# Recognition of a sponge TRAF6-like protein by a helical minibinder

The target was a TNF receptor-associated factor 6-like protein from the sponge Dysidea avara, possibly only one domain of it.

Target sequence: MPGHKVYPVDGGEVRDGLTCTYCKLMLKDPVQTSETGLRLCRECFYKARSDPSYTDEFDPNDEIWPDFAVKREIANLTVKCENYQAGCDWAGLFKDLMKHLDDCQFKVIVCENLGCGERVLLSELEVHLKEECLHRQVECKDCGKKMSFIELQEHTELCPNAPKVCENCKKKVPASEKPPQY

The binder was a 64-residue minibinder with four helices.

Starting sequence: SERMREALKELMKDMSEEEKRAFWDAMFAQEDINDELTELFLQGTDEADYQFLKVFVAWWEANR

The target's site combined a largely nonpolar patch (Pro30, Val31, Ile64, Trp65, Pro66 and Phe68) with charged residues, including Asp29, Arg42, Arg49, Lys71 and Arg72. The binder's second helix lay across it, flanked by contacts from the other three. All structures and outcomes here were computed, and none was measured. Each design was made from, and compared with, the best so far, called the incumbent.

## 1. Met4→Glu/Asp25→Trp

Met4→Glu/Asp25→Trp appeared to compromise predicted binding severely. The binder's Met4, in helix 1, had only grazed the target's Pro66, while Asp25, in helix 2, had formed a salt bridge with the target's Arg42. Tryptophan could not replace that ion pair, and glutamate may have brought a charge near a nonpolar surface. However, the variant could not be placed reliably on the target, and neither substitution could be blamed individually.

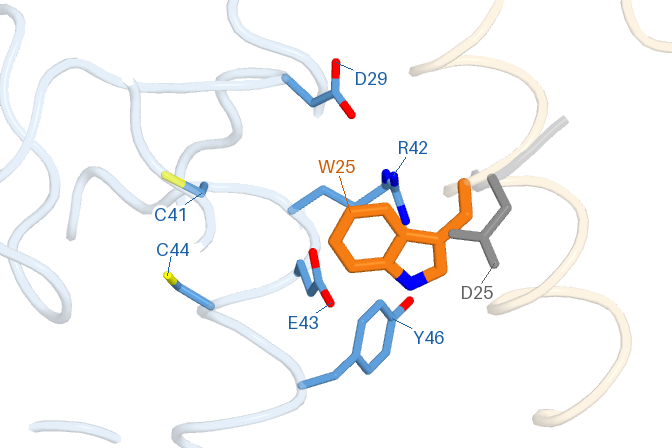
Asp25→Trp is overlaid on the earlier design's pose near the target's Asp29, Arg42 and Tyr46, with the old side chain gray, the new one orange and target residues blue. Dashes in these pictures mark polar contacts in a single prediction; only those that persist from model to model count as bonds in the text.

## 2. Glu31→Tyr

The Glu31→Tyr variant showed essentially unchanged predicted binding. The binder's Glu31, in helix 2, had both rested against the target's Lys71 and paired with its charge. Tyrosine kept only the packing, while the target's Phe68 exchanged a contact with the binder's Met27 for one with Met4. The salt bridge thus seemed replaceable, and the starting design remained the incumbent.

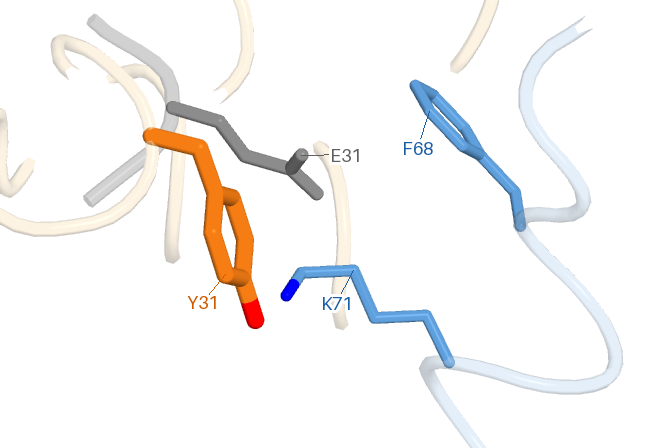
Glu31→Tyr is shown with the target's Phe68 and Lys71.

## 3. Glu31→Ile

The binder carrying Glu31→Ile outperformed the incumbent in predicted binding. Isoleucine also gave up the salt bridge, but it touched the target's Phe68 as well as Lys71. The binder gained packing between its Met4, Asp25 and Phe28 and the target's Phe68, Arg42 and Lys71, respectively, although its Asp49 lost touch with Phe68.

Lysine offers a hydrocarbon stem as well as a charge. A compact, branched side chain probably fitted between that stem and the aromatic ring better than glutamate or tyrosine did. This design became the incumbent.

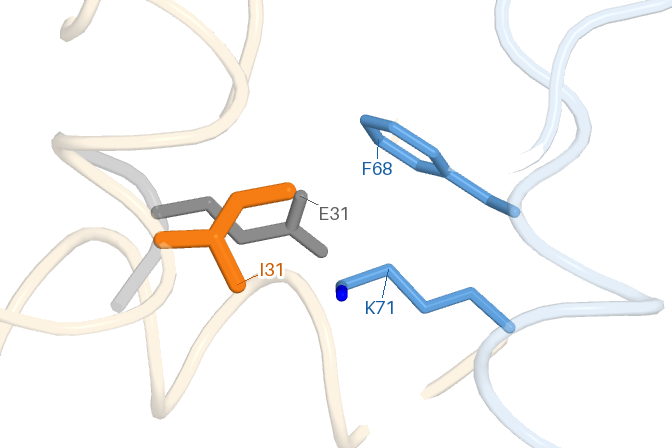
Glu31→Ile is shown with the target's Phe68 and Lys71.

## 4. Phe28→Glu

Following Phe28→Glu, the binder was expected to bind far less tightly. Its Phe28, in helix 2, had contacted the target's Asp29, Pro30, Val31, Arg42, Pro66 and Lys71. Glutamate formed a salt bridge with Lys71 but abandoned most of that surface and sat against the like-charged Asp29. Neighboring contacts also went, including that between the binder's Met27 and the target's Pro66. One ion pair apparently could not repay the loss of a well-seated ring.

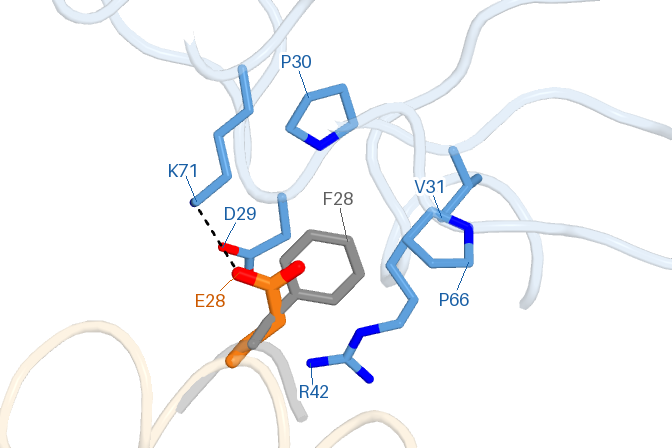
Phe28→Glu is shown among the target's Asp29, Pro30, Val31, Arg42, Pro66 and Lys71.

## 5. Trp24→Leu/Leu42→Glu

In the Trp24→Leu/Leu42→Glu mutant, predicted binding was enhanced. The binder's Trp24, in helix 2, had touched the target's Arg42, Ile64, Trp65 and Pro66, whereas leucine kept only Ile64 and Pro66. In helix 3, the binder's Leu42 had scarcely reached the target's Arg72, and its replacement formed a salt bridge with the target's Lys95.

The gain came even though the binder's Lys20 lost its pairing with the target's Glu63 and its Arg21 approached the like-charged Arg42. A better aliphatic fit, the new ion pair or both may have been responsible. Both substitutions were carried forward in the new incumbent.

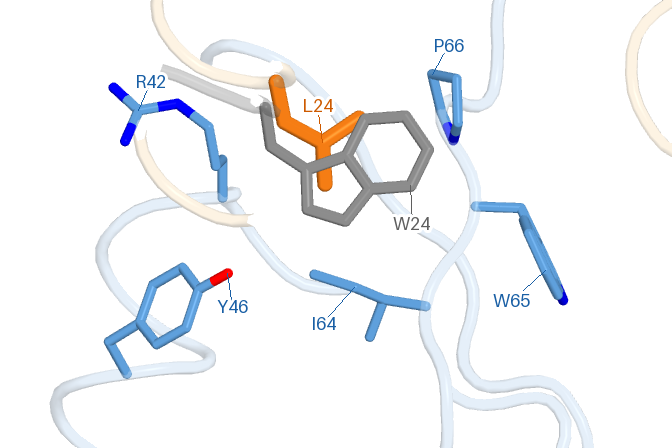
Trp24→Leu is shown with the target's Arg42, Ile64, Trp65 and Pro66.

## 6. Arg5→Lys/Phe41→Leu

In the calculations, Arg5→Lys/Phe41→Leu appeared to weaken binding. The binder's Arg5, in helix 1, had lain against the target's Trp65, which lysine only brushed. Phe41, in helix 3, had spanned the target's Phe68, Lys71 and Arg72. Leucine retained the backbone hydrogen bond to Arg72 but no longer packed against that residue. Both substitutions removed a flat group suited to stacking, so either could have contributed, and the pair was discarded.

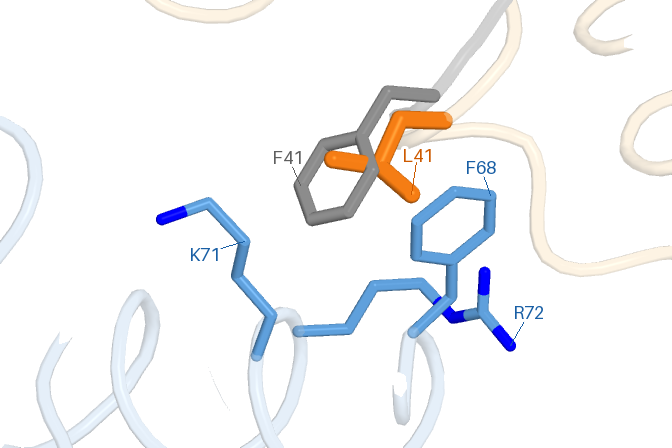
Phe41→Leu is shown with the target's Phe68, Lys71 and Arg72.

## 7. Phe28→Glu/Asp49→Glu

The Phe28→Glu/Asp49→Glu variant showed reduced binding in the model. The binder's Glu28 again traded broad packing for a salt bridge with the target's Lys71 and an unfavorable approach to Asp29. In helix 4, the binder's Glu49 preserved the aspartate's salt bridge with the target's Arg72 and also reached Phe68. Given design 4, loss of the ring was the likelier cause.

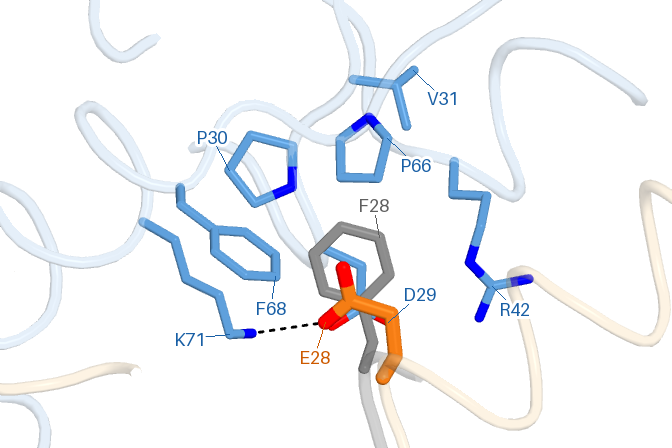
Phe28→Glu is shown with target residues including Asp29, Pro66, Phe68 and Lys71.

## 8. Phe28→Met/Asp49→Glu

The binder carrying Phe28→Met/Asp49→Glu fell short of the incumbent in predicted binding. Its Met28 reached only the target's Asp29 and Pro30, while Glu49 behaved as before. The binder's Met27 again lost the target's Pro66, and its Asp32 came near the like-charged Asp29. Hydrophobicity alone seemed insufficient at position 28, where a flexible chain covered much less than the ring had.

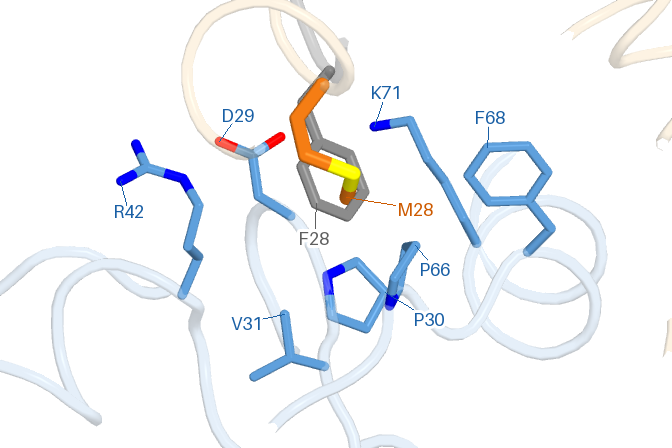
Phe28→Met is shown with target residues including Asp29, Pro30, Val31 and Pro66.

## 9. Glu6→Ala

After Glu6→Ala, the binder was expected to bind about as tightly as the incumbent. Neither side chain at this helix 1 position made a persistent contact with the target, which probably explained why the charge was dispensable.

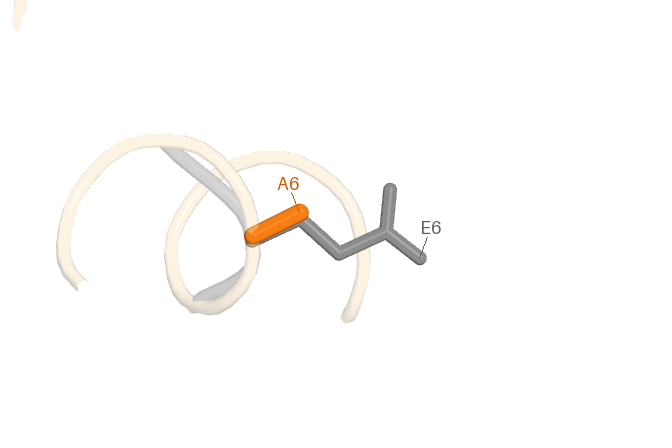
Glu6→Ala is shown with no target residue close enough to draw.

## 10. Lys54→Gln

In the Lys54→Gln mutant, predicted binding was preserved. This position in the binder's fourth helix had no lasting contact with the target before or after, so removing its positive charge apparently mattered little.

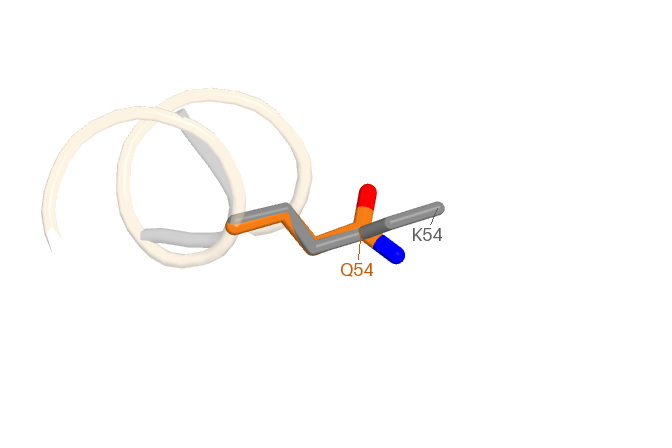
Lys54→Gln is shown without target residues, as none lay near enough.

## 11. Glu17→Gln/Phe41→Tyr

Glu17→Gln/Phe41→Tyr appeared neutral for computed binding. In the binder's helix 2, Gln17 replaced a salt bridge to the target's Arg49 with a hydrogen bond. Tyr41 kept all the phenylalanine's contacts and added a hydrogen bond to the backbone of the target's Arg72, consistent with a preference for a ring here. The binder's Glu42 lost its pairing with the target's Lys95. Gains and losses may have balanced, and the incumbent stood.

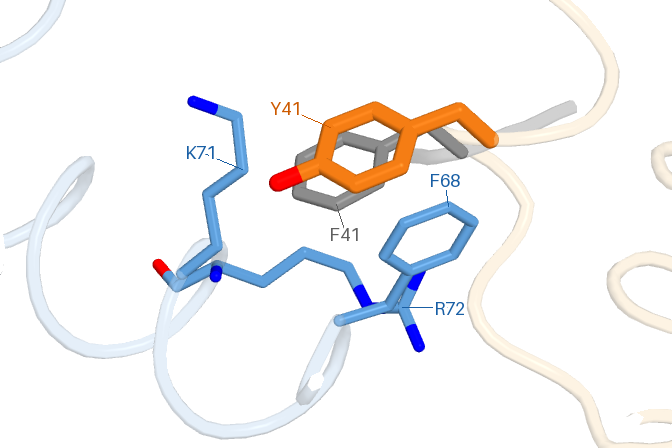
Phe41→Tyr is shown with the target's Phe68, Lys71 and Arg72.

## 12. Phe28→Lys/Asp49→Trp

The Phe28→Lys/Asp49→Trp variant showed greatly reduced predicted binding. It removed both the binder's broadly packed ring and the carboxylate that had paired with the target's Arg72. No dependable arrangement of the complex emerged, so the new contacts were unknown. The result agreed with the earlier replacements of Phe28, although tryptophan may have added to the loss.

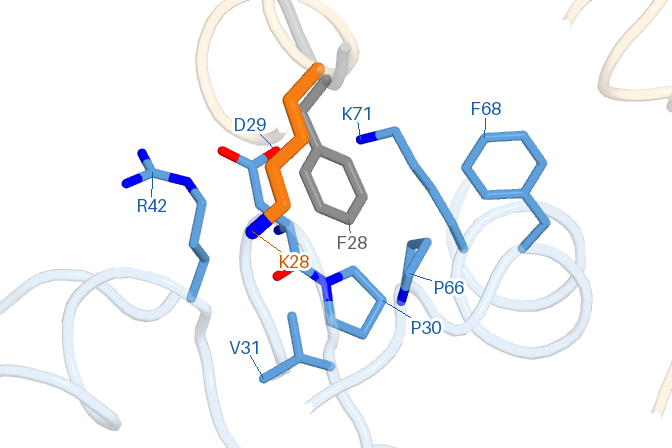
Phe28→Lys is overlaid on the earlier design's pose near the target's Asp29, Arg42, Pro66 and Lys71.

## 13. Met12→Phe

The binder carrying Met12→Phe roughly matched the incumbent in predicted binding. Its Met12, in helix 1, had made no stable contact, and phenylalanine merely grazed the target's Ile64. The ring probably buried too little surface to matter, and it was not retained.

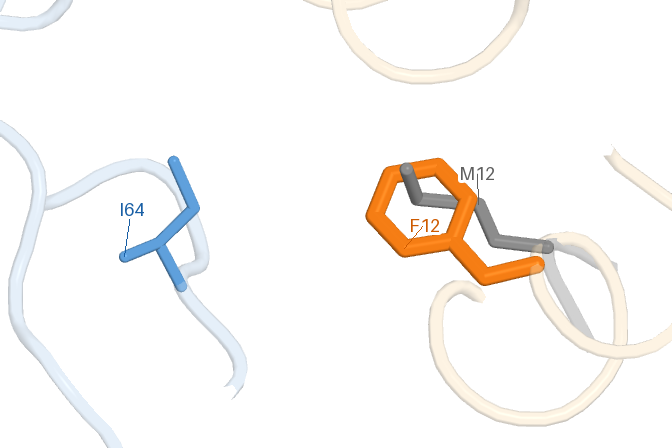
Met12→Phe is shown with the target's Ile64.

## 14. Glu17→Met/Phe52→Tyr

Following Glu17→Met/Phe52→Tyr, the binder's expected affinity was about the same. Its Met17 rested against the target's Arg49 in place of the salt bridge, and Tyr52, in helix 4, kept the phenylalanine's contact with the target's Phe68. The binder's Phe28 and Asp49 also reached Phe68, while the bridge to the target's Lys95 lapsed. Added packing may have offset the lost ion pairs, but the incumbent was unchanged.

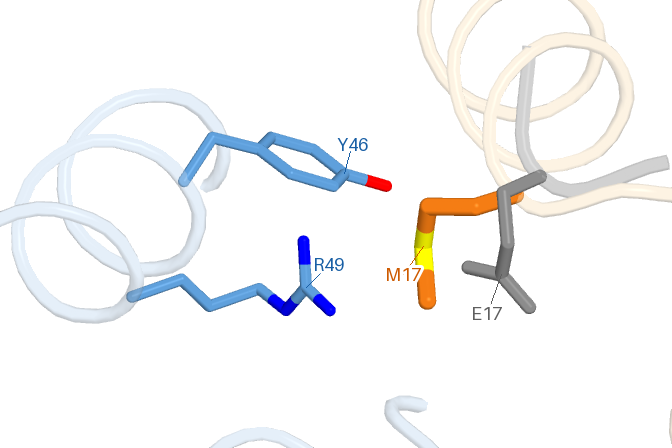
Glu17→Met is shown with the target's Tyr46 and Arg49.

## 15. Glu17→Arg/Arg21→Val

In the Glu17→Arg/Arg21→Val mutant, computed binding was largely maintained. The binder's Arg17 lay against the like-charged Arg49 of the target and hydrogen-bonded to its Asn61. Val21, in helix 2, kept the contact with the target's Tyr46 while removing a positive charge near Arg42. The salt bridge to the target's Glu63 returned, and that to Lys95 disappeared. Even charge reversal at position 17 was thus tolerated, perhaps through compensation, though it was not adopted.

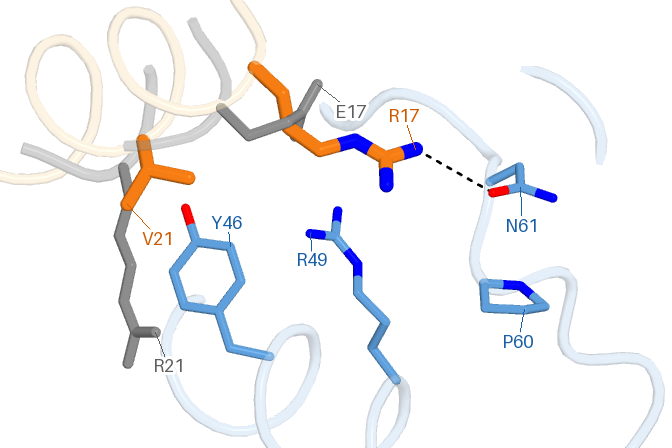
Glu17→Arg/Arg21→Val is shown with the target's Tyr46, Arg49, Pro60 and Asn61.

## 16. Arg21→Ile/Gly44→Tyr

According to the model, Arg21→Ile/Gly44→Tyr appeared to impair binding. The binder's Ile21, like valine, kept the target's Tyr46 and relieved the charge opposition with Arg42. The binder's Gly44, in a loop, had hardly touched the target's Arg72, whereas tyrosine lay against it and hydrogen-bonded to the target's Asn76.

The contacts did not explain the decline, since the bridge to Lys95, lost here, had also been lost in neutral designs. The loop may have needed glycine's conformational freedom, but that substitution was not tested alone.

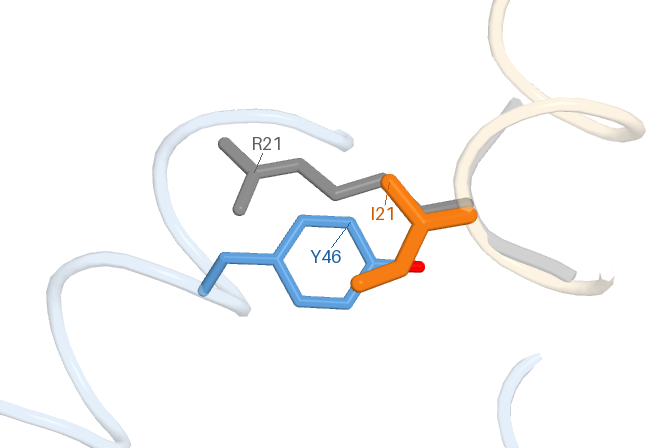
Arg21→Ile is shown with the target's Tyr46.

## 17. Arg5→Trp/Leu24→Met

The Arg5→Trp/Leu24→Met variant showed little change in predicted binding. The binder's Trp5 extended the contact with the target's Trp65 to Gln32 and Pro66, and hydrogen-bonded to the Pro66 backbone. Met24 kept Pro66 but exchanged the target's Ile64 for Arg42. The additional contacts brought no net benefit, possibly because the two substitutions offset each other.

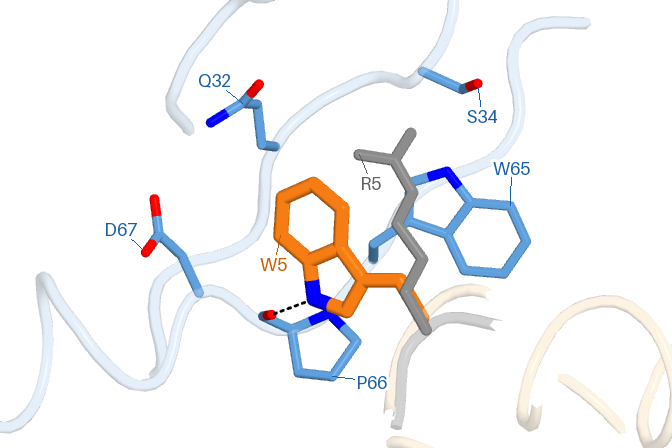
Arg5→Trp is shown with target residues including Gln32, Trp65 and Pro66.

## What the target asked of a binder

Design 5 was the best overall. It carried Trp24→Leu/Glu31→Ile/Leu42→Glu and was predicted to bind far better than the starting design, with a confidently modelled interface.

Final sequence: SERMREALKELMKDMSEEEKRAFLDAMFAQIDINDELTELFEQGTDEADYQFLKVFVAWWEANR

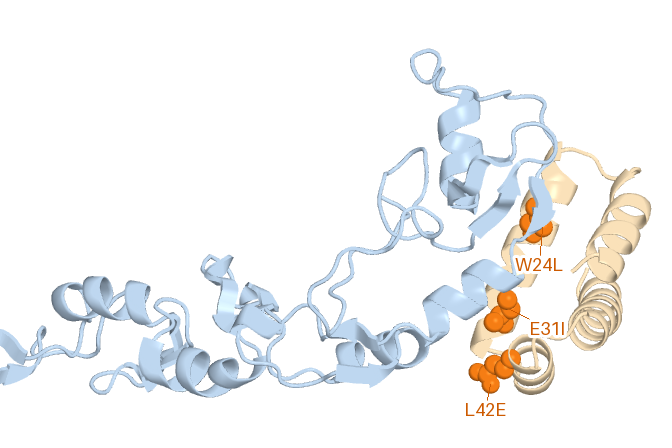
The final complex is shown with the target pale blue, the binder pale orange and the side chains that differ from the start as orange spheres.

The predictions favored a largely nonpolar core on the binder's second helix. Phe28 covered the surface around the target's Pro30, Val31 and Pro66, and every design that replaced it fared worse. Position 31 favored isoleucine against the target's Phe68 and Lys71, the only gain traced to a single substitution. Leucine sufficed at position 24, beside the target's Ile64 and Pro66.

Around this core, the better-scoring designs kept an aromatic ring at binder positions 41 and 52, against the target's Phe68, and a flat side chain at position 5, against Trp65. The binder's Asp25, Glu42 and Asp49 met the target's Arg42, Lys95 and Arg72, although the Lys95 pairing came and went. Position 17 tolerated varied chemistry, and the substitutions at 6, 12 and 54 made little difference.

Above all, the predictions argued against a charged or flexible side chain at position 28. With less certainty, because these changes came in pairs, they also discouraged tryptophan in place of Asp25 or Asp49, leucine in place of Phe41, and a bulky residue in place of Gly44.